Designing a minibinder against an FHA domain-containing protein from Chloroflexota

Target sequence: MAGETRKFDHDTNPELTADPAIKPIDLGMPRPWRIALRLMDFQMQMIFDLGGTIVIGRAHPESGFYPDVDLGGFKGNEMGVSREHLYFKLDGDRVTVIDNGSANGTHLNGVWMKPHEAYPIRHGDEITLGLMKLQVELLTNPFF

Starting binder sequence: MIKIEIEERKDEYGEEYIYLYASAEFSNVEIEIAKSMLEKLSDEMKKAMLKQAKLLVEYLEERRRKQ

Predicted starting complex, target first:
């Protein structure tokens, strides 16, 4: 049991073997419980179970504000990301996103999002916060 | 208690990736980044990546306990 990965090699956690939660679940998925957020300019993704509301933005330590996903460490300020830019919200069995009145706006698949309105997210959607591009993957919850 | 594990893997095309796993009792966060990109990140960005994984898993764990 030397390997600690669940993707390419020996399994280190039985609940993560072959991880079918990485499969794309399309398409207005009724119960998207695991998501991947890919920061496209950095070829980096964060993968986690979505259980509620996640605030995306950039930290402002001087006021004590910290979002749940802090893009400040990845040039978020330079790319026009607001402190409280965007929410990801689990709304029943759907994932929605809401622009929180950001200074530079949010686009969903190239379309301007009206602030404070909820937009459904589908697998593979691209969300741009100012100039910061995120791609969203909705993955199978491994406990289905 | 947050457990942090870091592994290096090569995919079937030969590309090397670094995987950072942050896990707690009910929650986990995985960060995947190409090794070549990680090497281009400043030390401050690397610290931000680790900090982000820790904070996110702590947040998710707290929410799981409330549900």

Every structure and outcome here comes from prediction, and no binding has been measured.

1. With the binder mutations E7M and R64F, the variant is far inferior by the score to the starting design, which remains the parent sequence. Glu7, in strand 1, only grazes the target's Gly3 and Glu4, and Arg64, in helix 2, has no stable partner. Both charged residues become hydrophobic, and the variant cannot be placed reliably on the target. The old contacts are too slight to explain this.

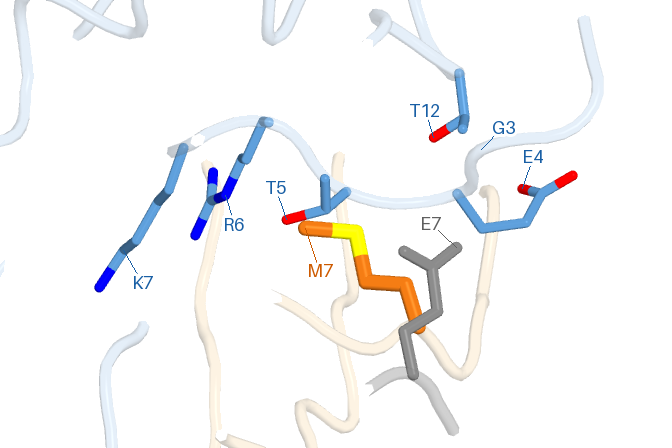
E7M near target Gly3 and Glu4, with the variant laid onto the earlier pose; in the close-ups, old side chains are gray, new ones orange and target residues blue. Throughout, dashed lines are the polar contacts of just the one model drawn; the discussion ignores those that don't recur across predictions.

2. A48T with R64Y is far inferior by the score, and neither is kept. Binder Ala48, in helix 2, lightly brushes target Gly73, and threonine brings a branched side chain that helices accommodate less readily. No dependable complex is predicted. Both variants so far put an aromatic ring in place of Arg64, which casts suspicion on that change without isolating it.

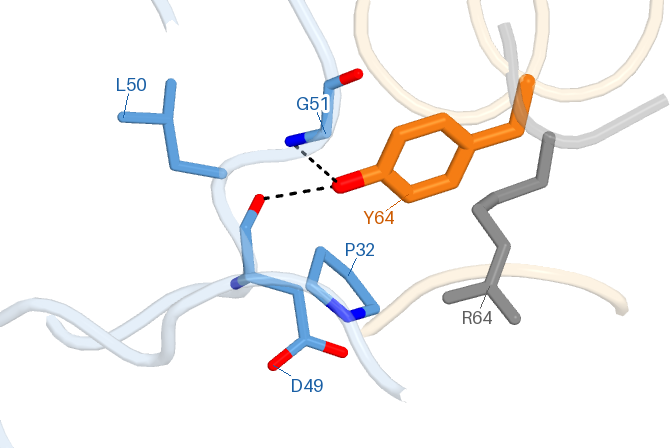
R64Y beside target Pro32, Asp49, Leu50 and Gly51.

3. The single mutation I31V is superior by the score and gives the new parent sequence. It lies in binder strand 3, which pairs with a target strand through backbone hydrogen bonds. Ile31 rests against target Met44 and Met46, while Val31 keeps only Met44, and binder Leu56 gains a contact with target Asp68. Valine retains the branching that suits a strand but is one carbon smaller, which may let the neighboring parts of the binder settle more comfortably.

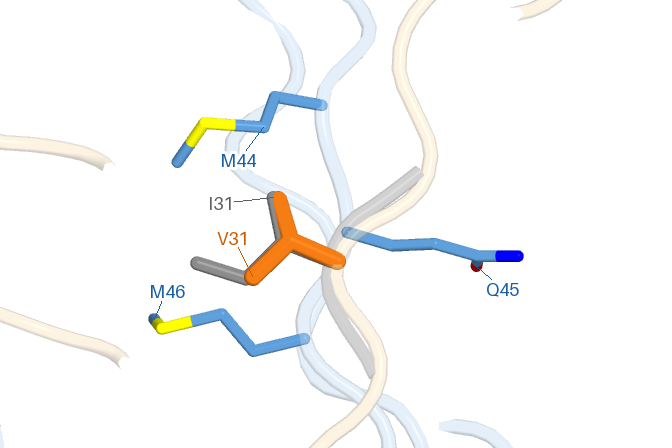
I31V next to target Met44, Gln45 and Met46.

4. Mutating helix 2 with L56M and R63S leaves the variant far inferior by the score, so the parent sequence stands. Binder Met56 touches target Phe48 and Asp68 just as leucine does, while Ser63 gives up arginine's faint contact with the target loop from Gly51 to Thr53. Elsewhere, binder Val29 gains target Met46 and binder Leu60 loses target Phe48. Looser packing around that ring may contribute, but these modest changes do not clearly account for so large a drop.

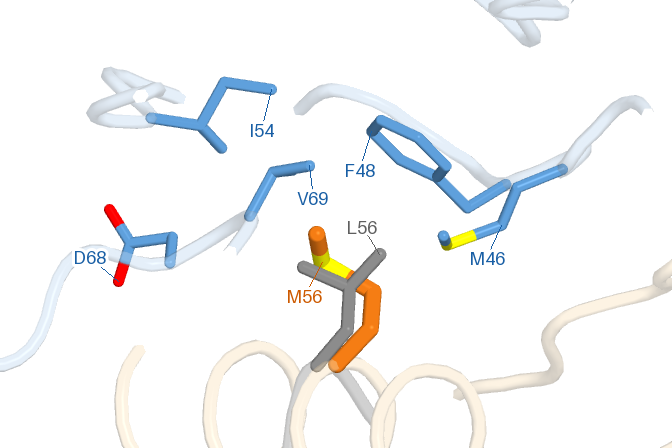
L56M among target Met46, Phe48, Ile54, Asp68 and Val69.

5. The pair E32T and R64Y is far inferior by the score and is discarded. In binder strand 3, Glu32 pairs with the backbone of target Gln45, makes a further hydrogen bond to it and lies against it. Thr32 keeps only the backbone pairing. In the current parent sequence, Arg64 forms a salt bridge with target Asp49. Tyr64 instead lies against target Asp49 and Gly51 and hydrogen-bonds to their backbones, and the binder shifts. A neutral ring cannot replace the charge pairing, which is a plausible cost, although the two mutations cannot be separated.

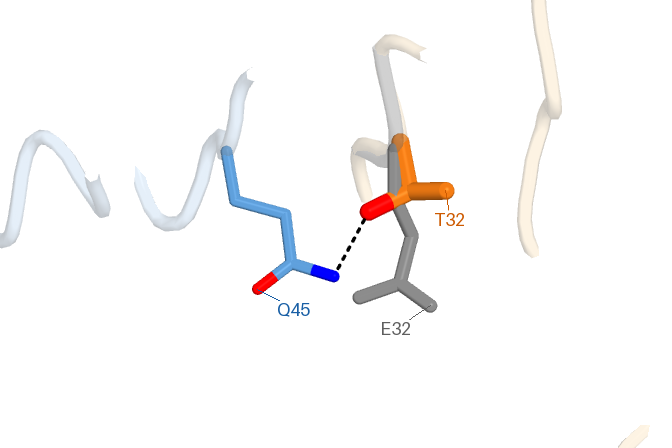
E32T beside target Gln45, with the old binder laid onto the new pose.

6. M49W and L56V, both in helix 2, make a variant that is far inferior by the score, and they are dropped. Binder Met49 nestles against target Met44 and Phe74, and Leu56 against target Phe48 and Asp68. The variant has no trustworthy placement, so its contacts are unknown. Tryptophan may be too bulky for the first site, or valine too short for the second.

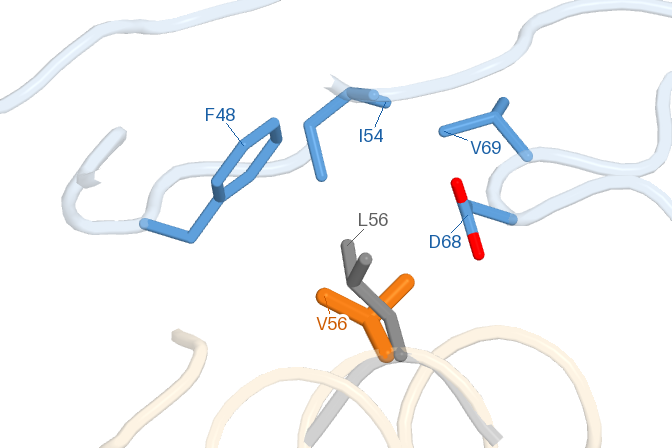
L56V near target Phe48, Ile54, Asp68 and Val69, with the variant laid onto the earlier pose.

7. Combining E32H with L56S proves far inferior by the score, leaving the parent sequence unchanged. Binder His32 preserves glutamate's interactions with target Gln45 and also reaches target Ile47. Ser56 hydrogen-bonds to the backbone of target Asp68 but abandons Phe48. As the binder shifts, its Asn28, Val29 and Ala34 gain contacts with target Asp49, Phe48 and Gln43, respectively. Helix 2 meanwhile loses contacts with target Phe74 and Lys75, along with the hydrogen bond from binder Gln52 to target Asp68. The gains around the strand apparently fail to compensate for a poorly seated helix.

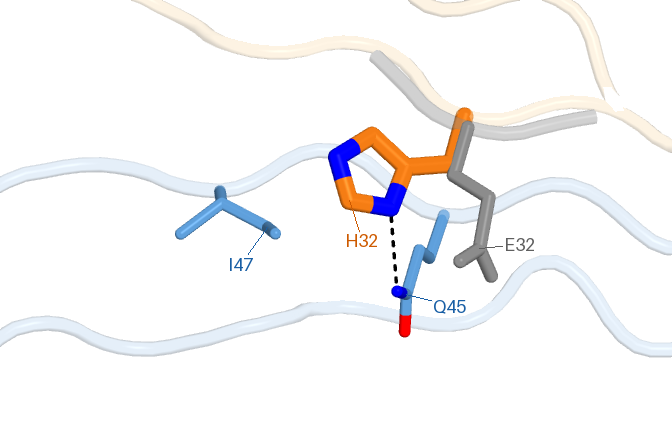
E32H beside target Gln45 and Ile47.

8. The strand 3 mutations V29M and E32R are together far inferior by the score and are not retained. Binder Val29 only skims target Ile47 and Phe48, whereas the longer Met29 presses against target Met46 and Phe48. Arg32 keeps the backbone pairing with target Gln45 but trades the other interactions with it for contact with Ile47. Methionine might crowd the space between the binder's strand and helix, though the contacts do not establish the cause.

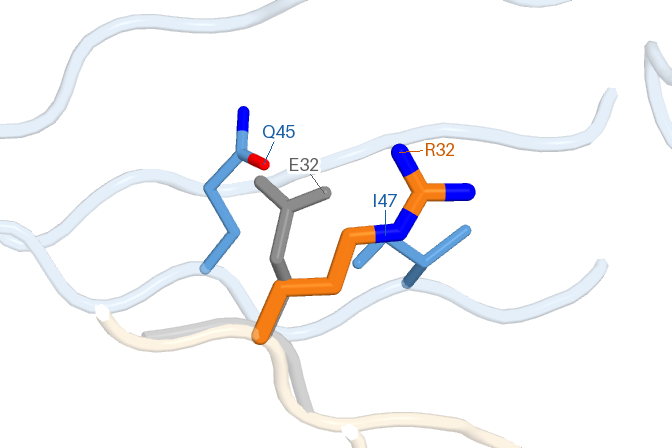
E32R near target Gln45 and Ile47, with the old binder laid onto the new pose.

9. E32K with M49V is about level with the parent sequence by the score and does not replace it. Binder Lys32 keeps only the backbone pairing with target Gln45, and Val49 still meets target Met44 and Phe74. In this combination, then, position 32 tolerates both a charge reversal and the loss of its extra hydrogen bond. That cautions against blaming the lost bond alone for variants 5 and 8. A smaller hydrophobic residue also appears adequate at position 49.

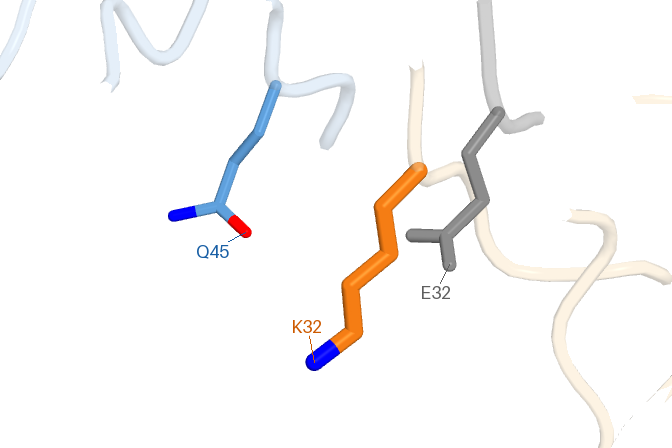
E32K next to target Gln45.

10. L41A with L60V is superior by the score, and both enter the parent sequence. Binder Leu41, in a loop, has only a glancing contact with target Phe42, and alanine has no lasting one. In helix 2, Leu60 lies against target Phe48, whereas Val60 lies against Asp49. The binder shifts, and its Ala34 now touches target Gln43 and pairs with its backbone, extending the strand pairing. Binder Asn28 now bonds to target Arg34 through backbone, while binder Met45 and Met49 lose target Lys75 and Phe74, respectively. The smaller side chains may permit a better overall fit, but neither can be credited alone.

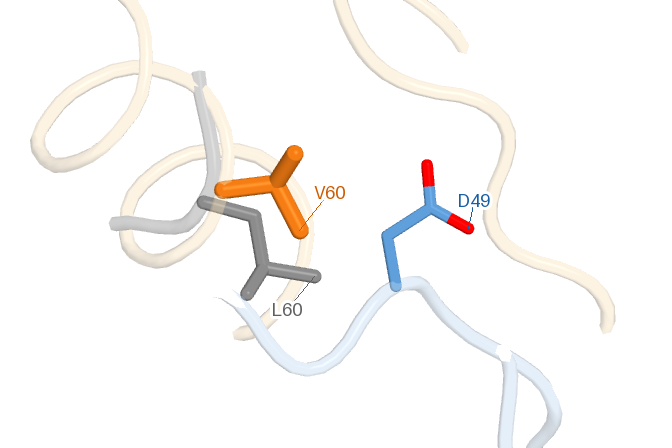
L60V beside target Asp49, with the old binder laid onto the new pose.

11. The variant carrying D11L and Q52R is far inferior by the score, and the parent sequence is kept. Binder Asp11, in strand 1, has no regular target partner. Gln52, in helix 2, fits against target Met46 and Val69 and hydrogen-bonds to the backbones of Asp68 and Asp70. No reliable binding arrangement emerges for the variant. A longer, charged arginine probably suits this partly hydrophobic site poorly, although an effect of Leu11 on the binder's fold cannot be excluded.

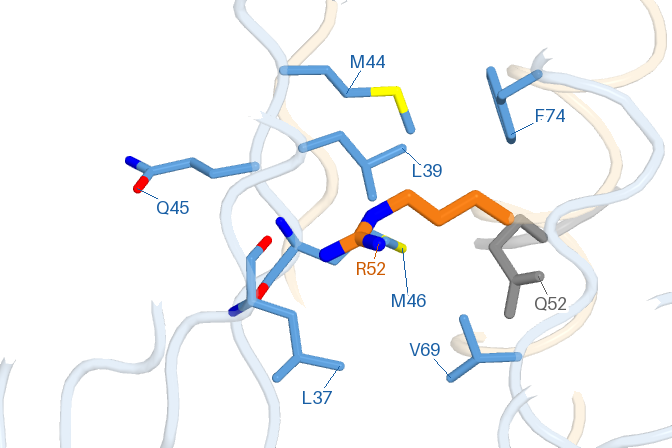
Q52R near target Met44, Met46, Val69 and Phe74, with the variant laid onto the earlier pose.

12. S23K and E30Q leave the score essentially unchanged and are not carried forward. Binder position 23, in strand 2, makes no steady contact as either serine or lysine. In strand 3, Gln30 loses glutamate's salt bridge with target Arg34 but still pairs with and rests against target Ile47. The binder shifts, its Met49 regains target Phe74, and its Tyr59 moves a hydrogen bond from the backbone of target Gly52 to that of Thr53. The salt bridge seems dispensable here, or its loss is offset by these adjustments.

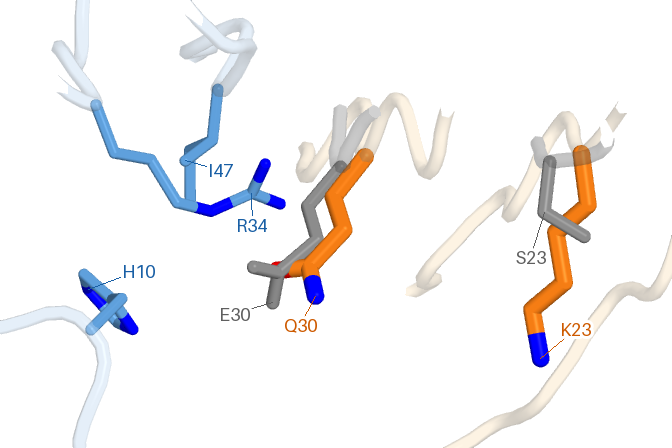
E30Q and S23K, with target His10, Arg34 and Ile47.

13. F26V together with L56I is far inferior by the score, and both are set aside. Binder Phe26, in a loop, contacts target Met29, and Leu56 now lies against target Met46 and Phe48. The prediction finds no convincing position for the variant. Valine removes an aromatic ring, while isoleucine keeps leucine's size but branches nearer the backbone. Every replacement of Leu56 so far accompanies a large drop, suggesting that its shape matters, though each comes with a second mutation.

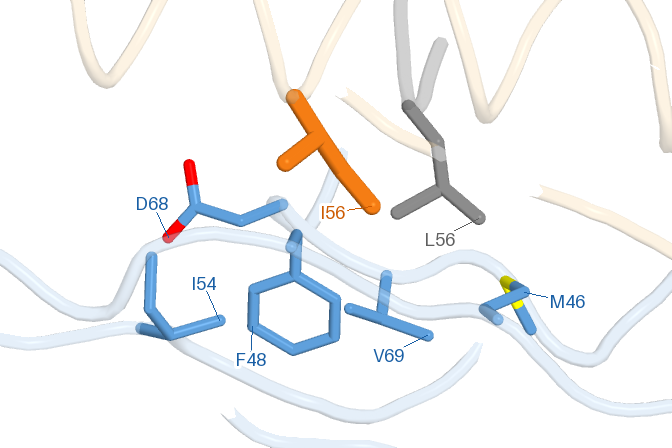
L56I among target Met46, Phe48, Ile54, Asp68 and Val69.

14. On its own, I33V is roughly equal by the score, so isoleucine stays. Either side chain at this strand 3 position touches target Met44, and in the variant binder Tyr59 gains a hydrogen bond to the backbone of target Thr53. The extra carbon appears to matter little here, although the same mutation helps at position 31.

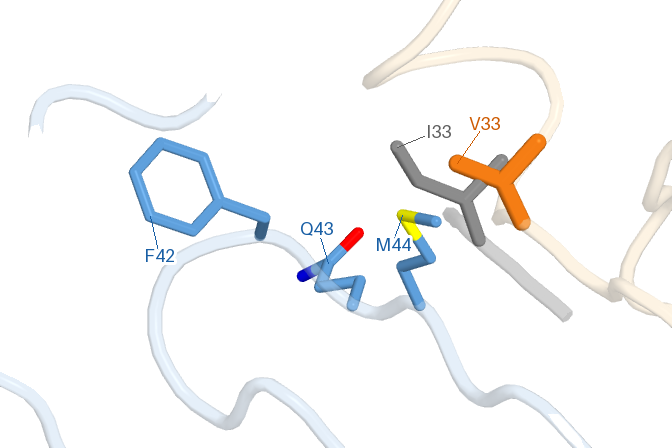
I33V beside target Phe42, Gln43 and Met44.

15. Introducing E32D and A34L into strand 3 yields a variant far inferior by the score, which is not adopted. Binder Glu32 and Ala34 pair with the backbones of target Gln45 and Gln43 and lie against those residues. With the mutations, the complex is too uncertain to read. Aspartate is shorter than glutamate and generally a poor strand former, while leucine puts hydrophobic bulk beside a polar glutamine. Either could disturb the pairing.

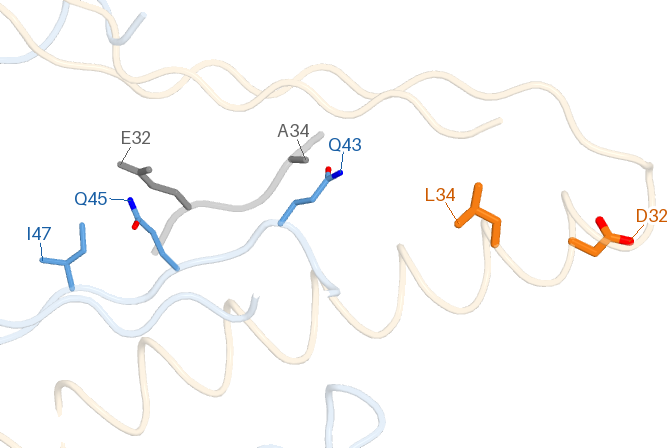
E32D and A34L near target Gln43, Gln45 and Ile47, with the variant laid onto the earlier pose.

16. E32Q with A34T is superior by the score and becomes the parent sequence. Binder Gln32 preserves all of glutamate's interactions with target Gln45, without the charge. Thr34 keeps alanine's backbone pairing and contact with target Gln43 and adds a hydrogen bond to it, while binder Met49 regains target Phe74. Threonine favors strands and offers a hydroxyl to its polar neighbor, which plausibly helps, but the gain belongs to the pair.

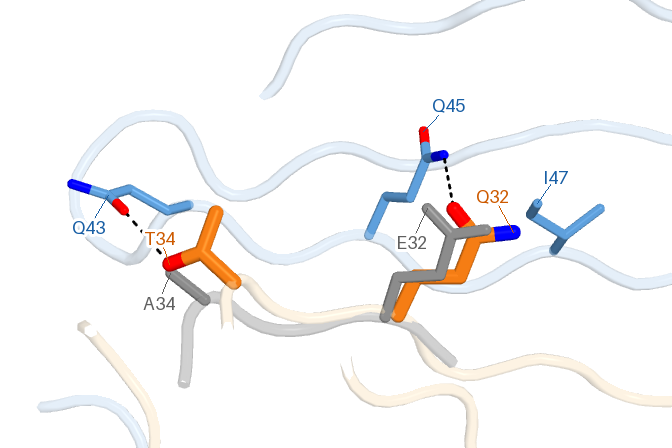
E32Q and A34T alongside target Gln43, Gln45 and Ile47.

The best design overall carries I31V, E32Q, A34T, L41A and L60V. It is far superior to the starting design by the score, and its interface is predicted with confidence.

Final binder sequence: MIKIEIEERKDEYGEEYIYLYASAEFSNVEVQITKSMLEKASDEMKKAMLKQAKLLVEYVEERRRKQ

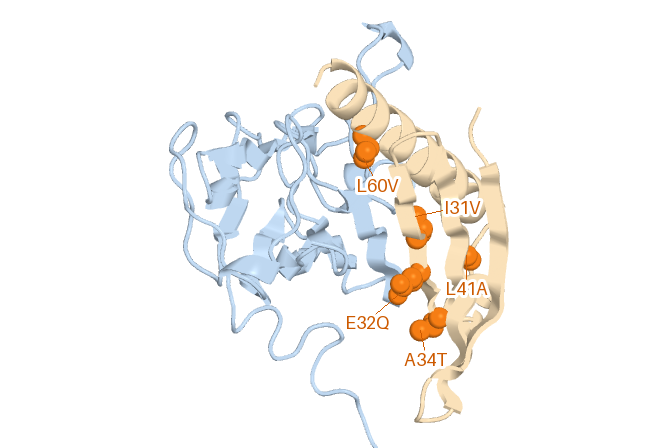
The whole final complex, with the target pale blue, the binder pale orange and the side chains that differ from the start shown as orange spheres.

The predictions favor a binder that pairs a strand with the target's exposed strand and lays a helix alongside it. Binder positions 30, 32 and 34 make the backbone pairs with target Ile47, Gln45 and Gln43. Neutral polar side chains, Gln32 and Thr34, are favored together opposite the glutamines, while the charge at position 30 appears optional. Between them, positions 31 and 33 suit branched hydrophobic residues against target Met44, with valine preferred at 31 and either valine or isoleucine accepted at 33. Binder Met37 adds contact with target Phe42 and Gln43.

Along helix 2, the predictions favor hydrophobic side chains of moderate size, with position 49 against target Met44 and Phe74 and Leu56 against Met46 and Phe48. Binder Gln52 and Tyr59 combine close packing with hydrogen bonds to the backbones of target loops, and Arg64 supplies a positive charge for target Asp49. The smaller Ala41 and Val60 are favored as a pair. The changes to avoid are replacing Leu56, putting an aromatic ring at 64, enlarging 49 to tryptophan or 52 to arginine, and combining Asp32 with Leu34. Each of these warnings rests on variants with two mutations, so none fixes the predicted loss on a single residue.